The surface this nanobody covered lay on a bacterial enzyme, 6-carboxy-5,6,7,8-tetrahydropterin synthase, where helices and an adjoining loop presented a mixture of nonpolar and charged side chains. Every structure here was a prediction, and each effect on binding was inferred from a computed assessment of the interface, not measured.

The target sequence was: MYRLGMRRKFSARHHLIGGDWGDENVEHSHNYQLELILEKKELDQHGFLVDIVEVEHHLDEVTAVFQGQYLNTLAAFEGINPSIERLANVIHDIFTKRLESFQLEALTVTIWEDDIAWTSYRATL

The starting nanobody was: QVQLQESGGGLVQAGGSLRLSCAASGHTFSILTMGWFRQAPGKEREFVGAIYMFGPSASYADSVKDRFTISRDNAKNTVYLEMNNLKPEDTAVYYCAATETLPRKLSNEEDYQYWGQGTQVTVSS

Folding the sequences together gives this model.
């Protein structure tokens, strides 16, 4: 199975609810790193998995949806913590639709909220 | 460019049911939110309900909660409005709306970028 990985950064703000999390209970920002891993069994006749430029445009458009947002105020996160796990799942759904014409075998979304912590969501397509 | 086309409107007796459809065409992969608004003669357009195109979350106006259900078929790029126990005050032109964003409040019509032509629903007493 061939894999292609691509990355983009975006910044967003949030706070944690439903507990005593100290400074995390107050609005703060993260510089997130988003990584896509696209999986296919075969390359095209030119030896490419996908058109990287086309995928880059999708990455730019999707990160723009979140850039500078206060995640807790988005209706998608109403009443829940916008954890990197939930963000990864939401972004995975968005890319599943956007990339459906690519006929991928699997798609993985990885979100880093800093240089230490990350989460990943993978599903076969 | 996204185009929206409503269908399924008509005349129905009070207490009856009706199912509206809204088919999206064009750049449908970029749509993140779809919803329904309605406008009765001489009144301002009002929110009925909306759904994210990912996950099960939906929001409804208080006046239709428990009587109306929004569902989606992402393969057909279609959103449905199932209307039950219809009342004469539900008589209106029903508009489908969509946006490429994640609105902070689903009822804010200014966040919706695309609108259908509308379909008439008339509930006789």
């Amino acid at each position: 199975m061939y894999r292609l990985g691509m990355r983009r950064k975006f910044s967003a703000r949030h706070h944690l609810i439903g507990g005593d999390w100290g400074d995390e209970n107050v609005e703060h920002s993260h510089n997130y790193q988003l990584e896509l891993i696209l999986e296919k069994k075969e390359l095209d006749q030119h030896g490419f998995l996908v058109d990287i430029v086309e995928v880059e445009h999708h990455l730019d458009e999707v990160t723009a949806v979140f850039q500078g947002q206060y995640l807790n105020t988005l209706a998608a996160f109403e009443g829940i913590n916008p954890s990197i796990e939930r963000l990864a799942n939401v972004i995975h759904d968005i890319f599943t639709k956007r990339l459906e014409s690519f006929q991928l075998e699997a798609l993985t979304v990885t979100i880093w909220e800093d240089d230490i912590a990350w989460t990943s969501y993978r599903a076969t397509l | 460019q996204v185009q929206l086309q409503e269908s399924g409107g008509g005349l129905v007796q009070a207490g009856g049911s009706l199912r509206l459809s809204c088919a999206a065409s064009g750049h449908t992969f970029s749509i993140l939110t779809m919803g329904w608004f309605r406008q009765a003669p001489g009144k301002e357009r009002e929110f009925v309900g909306a759904i994210y195109m990912f996950g099960p979350s939906a929001s409804y106006a208080d006046s239709v909660k428990d009587r109306f259900t929004i569902s989606r078929d992402n393969a057909k790029n279609t959103v449905y409005l199932e209307m039950n126990n219809l009342k004469p005050e539900d008589t209106a032109v029903y508009y489908c709306a969509a946006t490429e964003t994640l609105p902070r409040k689903l009822s804010n019509e200014e966040d919706y970028q695309y609108w259908g032509q509308g379909t008439q629903v008339t509930v006789s007493s």

With each chain numbered sequentially, the binder's CDR1 placed Phe29 against the target's His58 and Arg98, and Leu32 against Val65 and Ile94. CDR2 met the target's Ala76, Asp93 and Ile94, while CDR3 covered Val65, Phe66 and Thr73 through Ala75. The framework residues Asn74 and Asn77 hydrogen-bonded to the target's Lys97. This nanobody was the first template, meaning the best design so far, from which each new design was made and against which it was compared.

The first design changed the binder's serine 30 to histidine, and was computed to be unfavorable. This CDR1 serine had only grazed the target's Arg98. With histidine, the complex could not be predicted reliably, so no new contacts were available to explain the result.

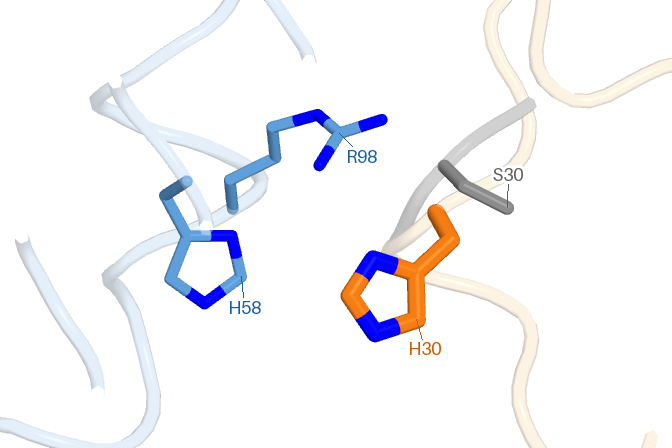
Serine 30 to histidine, with the old side chain in gray, the new one in orange, and the target's His58 and Arg98 in blue. In every panel, a dashed line is a polar contact in that particular model; a bond that most other predictions lack is treated as absent in the text.

In CDR2, tyrosine 52 to glycine was predicted to destabilize the complex. The ring had rested on the target's Ala76, and without it the binder's placement was uncertain. Glycine may have both removed that packing and loosened the loop.

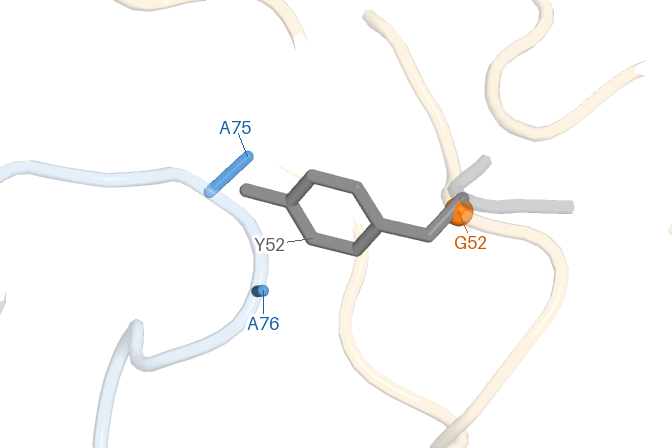
Tyrosine 52 to glycine, beside the target's Ala75 and Ala76.

Phenylalanine 54 to aspartate, also in CDR2, was disfavored by the calculation. The phenylalanine had lain against the target's Asp93 and Ile94. No dependable pose emerged, but aspartate would plausibly cover Ile94 poorly and be repelled by Asp93.

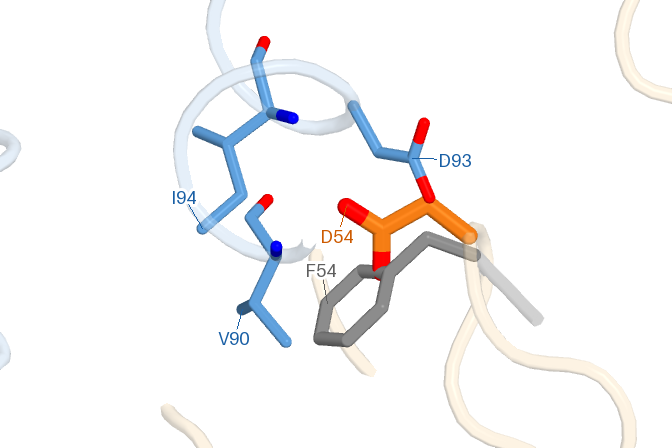
Phenylalanine 54 to aspartate, laid onto the template's pose, with the target's Val90, Asp93 and Ile94.

Serine 30 to aspartate was computed to be unfavorable. A carboxylate might have paired with the target's Arg98, which the serine brushed, but the model was too uncertain to show any salt bridge. An opposite charge nearby was evidently not enough.

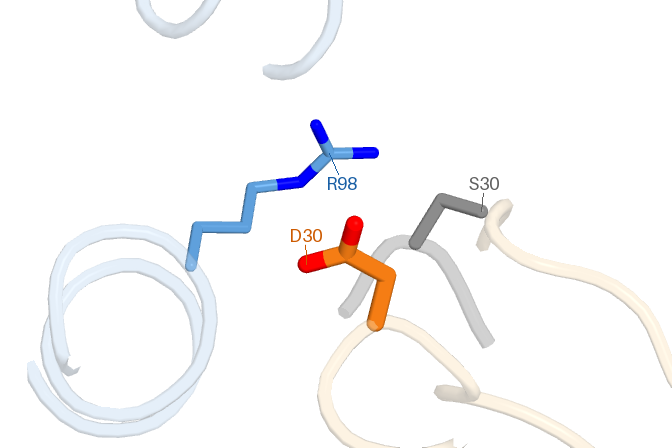
Serine 30 to aspartate, near the target's Arg98.

In CDR3, the calculation disfavored arginine 104 to tyrosine. Arginine had both leaned on the target's Thr73 and hydrogen-bonded to it. A rigid ring may have been unable to follow that long, flexible side chain, although the new arrangement remained unresolved.

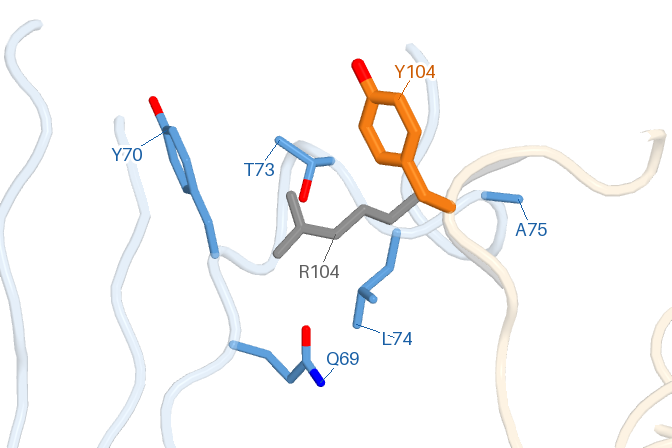
Arginine 104 to tyrosine, laid onto the template's pose, with the target's Gln69, Tyr70 and Thr73 through Ala75.

The next design, tyrosine 52 to serine, was predicted to destabilize the complex. Serine kept a hydroxyl but was probably too short to replace the ring against the target's Ala76. There was no trustworthy pose in which to check this.

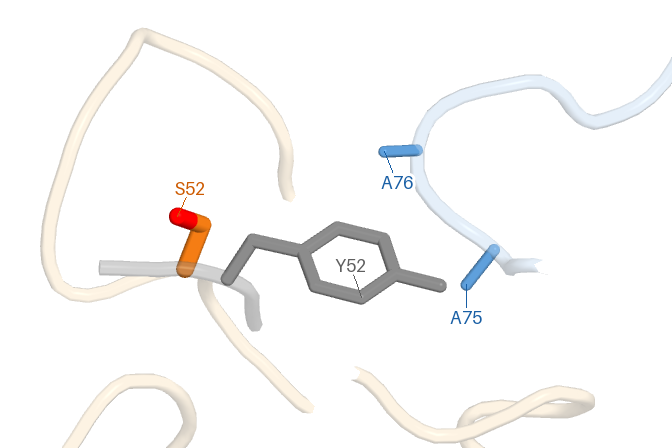
Tyrosine 52 to serine, with the target's Ala75 and Ala76.

Changing serine 30 to tyrosine was disfavored by the calculation. A large ring offered more surface to the target's Arg98 than serine did, yet the binder could not be placed with confidence. The contacts left the cause open.

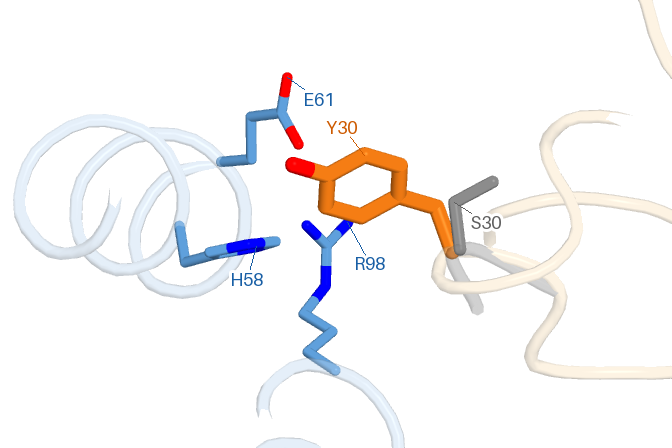
Serine 30 to tyrosine, laid onto the template's pose, with the target's His58, Glu61 and Arg98.

Leucine 102 to aspartate, in CDR3, was computed to be unfavorable. Leucine had nestled among the target's Val65, Phe66 and Leu74. The variant gave no reliable complex, likely because stripping water from a charge is costly in such nonpolar surroundings.

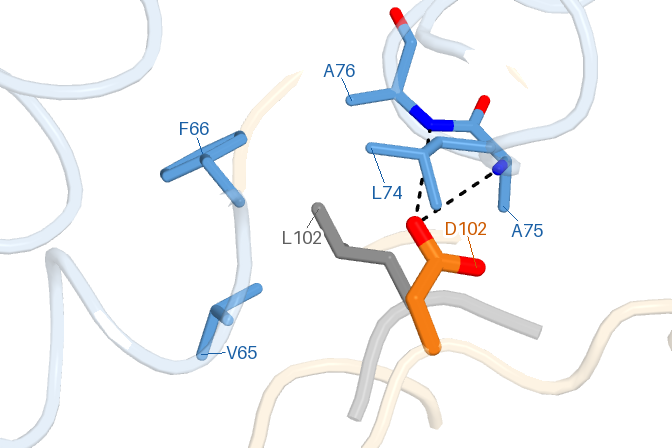
Leucine 102 to aspartate, among the target's Val65, Phe66 and Leu74 through Ala76.

Back in CDR1, leucine 32 to tyrosine was predicted to destabilize the complex. Leucine had bridged the target's Val65 and Ile94. Tyrosine's contacts could not be established, but its longer, polar-tipped side chain may have fitted that space badly.

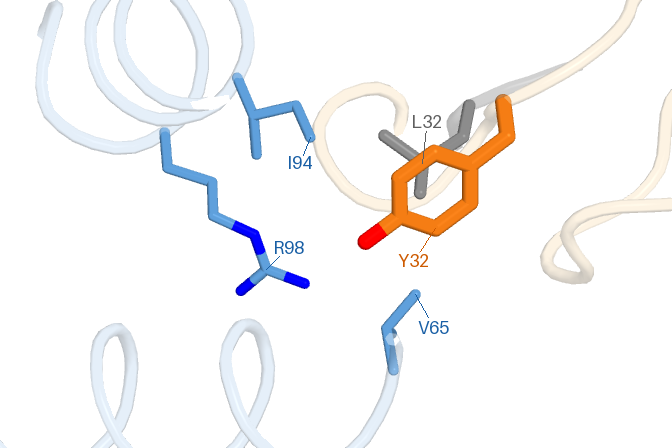
Leucine 32 to tyrosine, with the target's Val65, Ile94 and Arg98.

Phenylalanine 29 to tyrosine was favored by the calculation. The ring lay against the target's His58 and Arg98 both before and after, and the differences appeared elsewhere. The binder's Thr28 and Gly55 gained backbone hydrogen bonds to the target's Lys97 and Asp93, respectively, and its Phe54 reached the target's Ala76, while its Asn77 lost the bond to Lys97. The added hydroxyl showed no hydrogen bond of its own, so the benefit may have come from a resettling of the interface. This design became the template, and Tyr29 was carried forward.

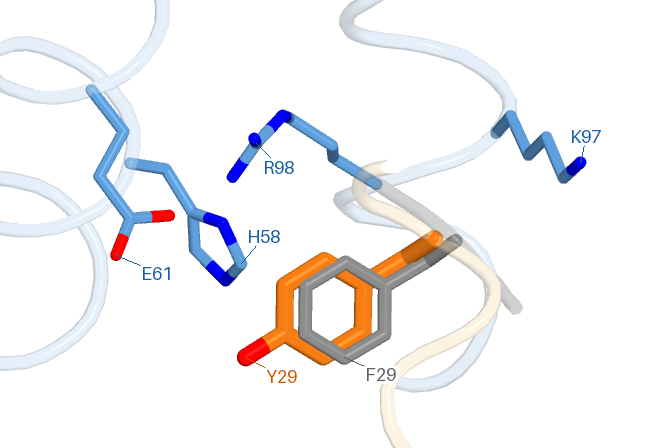
Phenylalanine 29 to tyrosine, with the target's His58, Glu61, Lys97 and Arg98.

On that template, leucine 102 to asparagine was computed to be strongly unfavorable. Leucine's packing with the target's Val65, Phe66 and Leu74 gave way to an uncertain pose. Since asparagine is neutral, charge alone could not account for both substitutions here, and loss of nonpolar contact was the likelier common cause.

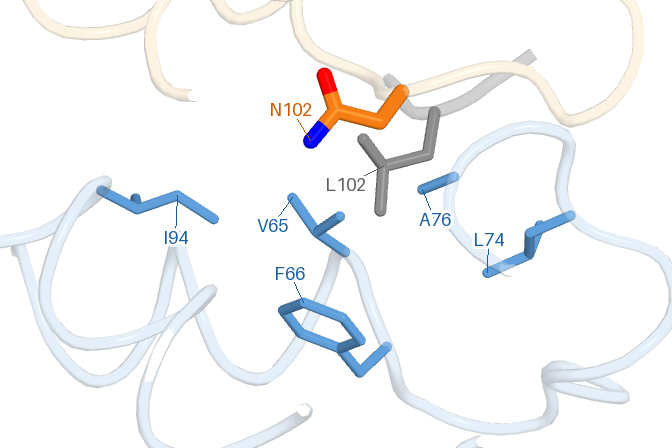
Leucine 102 to asparagine, laid onto the template's pose, with the target's Val65, Phe66, Leu74, Ala76 and Ile94.

The calculation heavily disfavored leucine 32 to isoleucine. Where leucine had fitted against the target's Val65 and Ile94, its isomer yielded no convincing arrangement. Isoleucine is similarly hydrophobic but branches closer to the backbone. Together with the tyrosine result, this suggested that the site depended on shape.

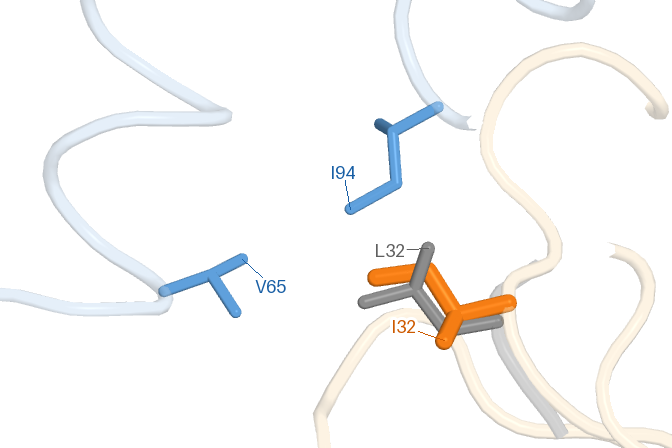
Leucine 32 to isoleucine, beside the target's Val65 and Ile94.

Glycine 55 to histidine, in CDR2, was predicted to destabilize the complex. Glycine's backbone had hydrogen-bonded to the target's Asp93, whereas histidine made only glancing contact with it. The binder's Arg104 gained a hydrogen bond to the target's Gln69, apparently without compensating. Glycine may have allowed a backbone geometry that histidine could not easily adopt.

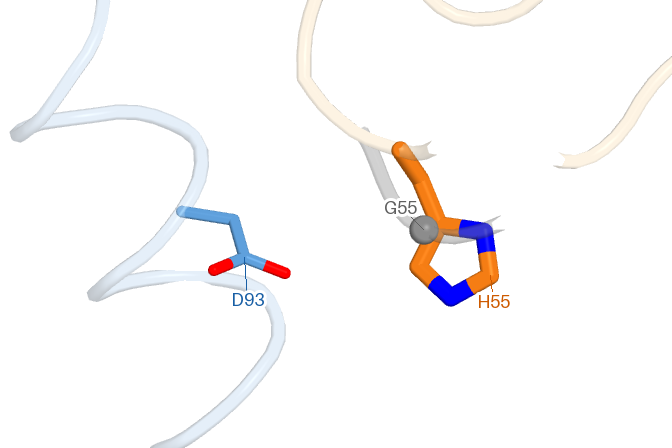
Glycine 55 to histidine, near the target's Asp93.

Serine 30 to glutamate was computed to be markedly unfavorable. Glutamate had more reach than aspartate, but serine's faint contact with the target's Arg98 was replaced by no interpretable pose. Every replacement here was larger than serine, so limited room was one possible explanation, though the contacts did not establish it.

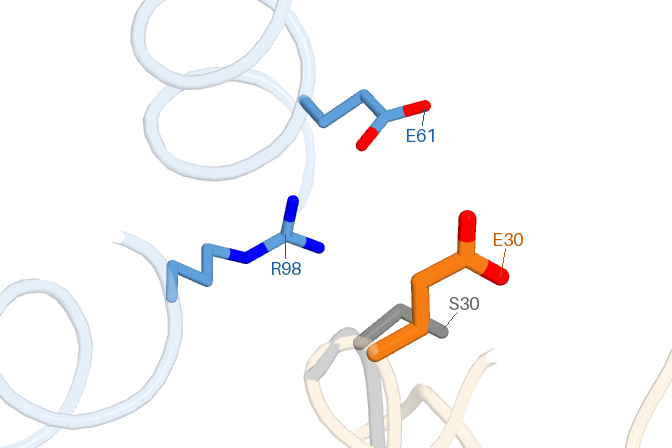
Serine 30 to glutamate, with the target's Glu61 and Arg98.

Tyrosine 52 to phenylalanine was predicted to stabilize the complex substantially. In the template, tyrosine touched the target's Ala75 and Ala76 and hydrogen-bonded to the Ala76 backbone. Phenylalanine gave up that bond and lay against Ala76 and Val90. The binder's Ser57 gained a hydrogen bond to the target's Ala75 backbone, and its Tyr29 and Phe54 settled against Lys97. Meanwhile, the binder's Thr28 lost its bond to Lys97, and Phe54 left the target's Ala76 and Val90. Read alongside glycine and serine, this suggested that the ring was the useful part, and that it suited this nonpolar patch better without the hydroxyl. The substitution was kept.

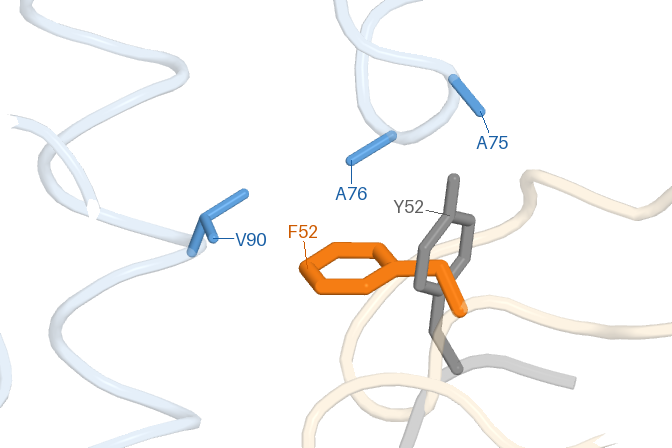
Tyrosine 52 to phenylalanine, with the target's Ala75, Ala76 and Val90.

The best design overall combined phenylalanine 29 to tyrosine with tyrosine 52 to phenylalanine. The calculation strongly favored it over the starting nanobody, and its interface was predicted with confidence.

Its sequence was: QVQLQESGGGLVQAGGSLRLSCAASGHTYSILTMGWFRQAPGKEREFVGAIFMFGPSASYADSVKDRFTISRDNAKNTVYLEMNNLKPEDTAVYYCAATETLPRKLSNEEDYQYWGQGTQVTVSS

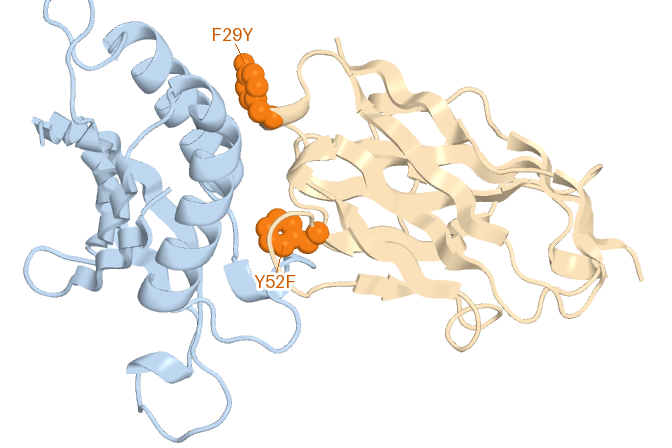
The whole final complex, with the target in pale blue, the binder in pale orange, and the binder's Tyr29 and Phe52 as orange spheres.

What the predictions favored against this target was closely fitted nonpolar packing, supported by hydrogen bonds. They preferred leucine at binder positions 32 and 102, over the target's Val65, Phe66, Leu74 and Ile94. They preferred phenylalanine at 52, against the target's Ala76 and Val90, and at 54, against its Asp93, Ile94 and Lys97. At 29 they favored tyrosine, beside the target's more polar His58, Lys97 and Arg98. Around these, the binder's Ser57 and Pro103 bonded to the backbone of the target's loop, its Asn74 and Asn77 both bonded to Lys97 in the final model, and its Arg104 rested on Thr73.

The predictions argued against small polar or acidic residues at 54 and 102, removing the ring at 52, reshaping Leu32, placing tyrosine at 104, and enlarging Ser30 or Gly55. The substitutions they favored each kept an aromatic ring and changed only a hydroxyl.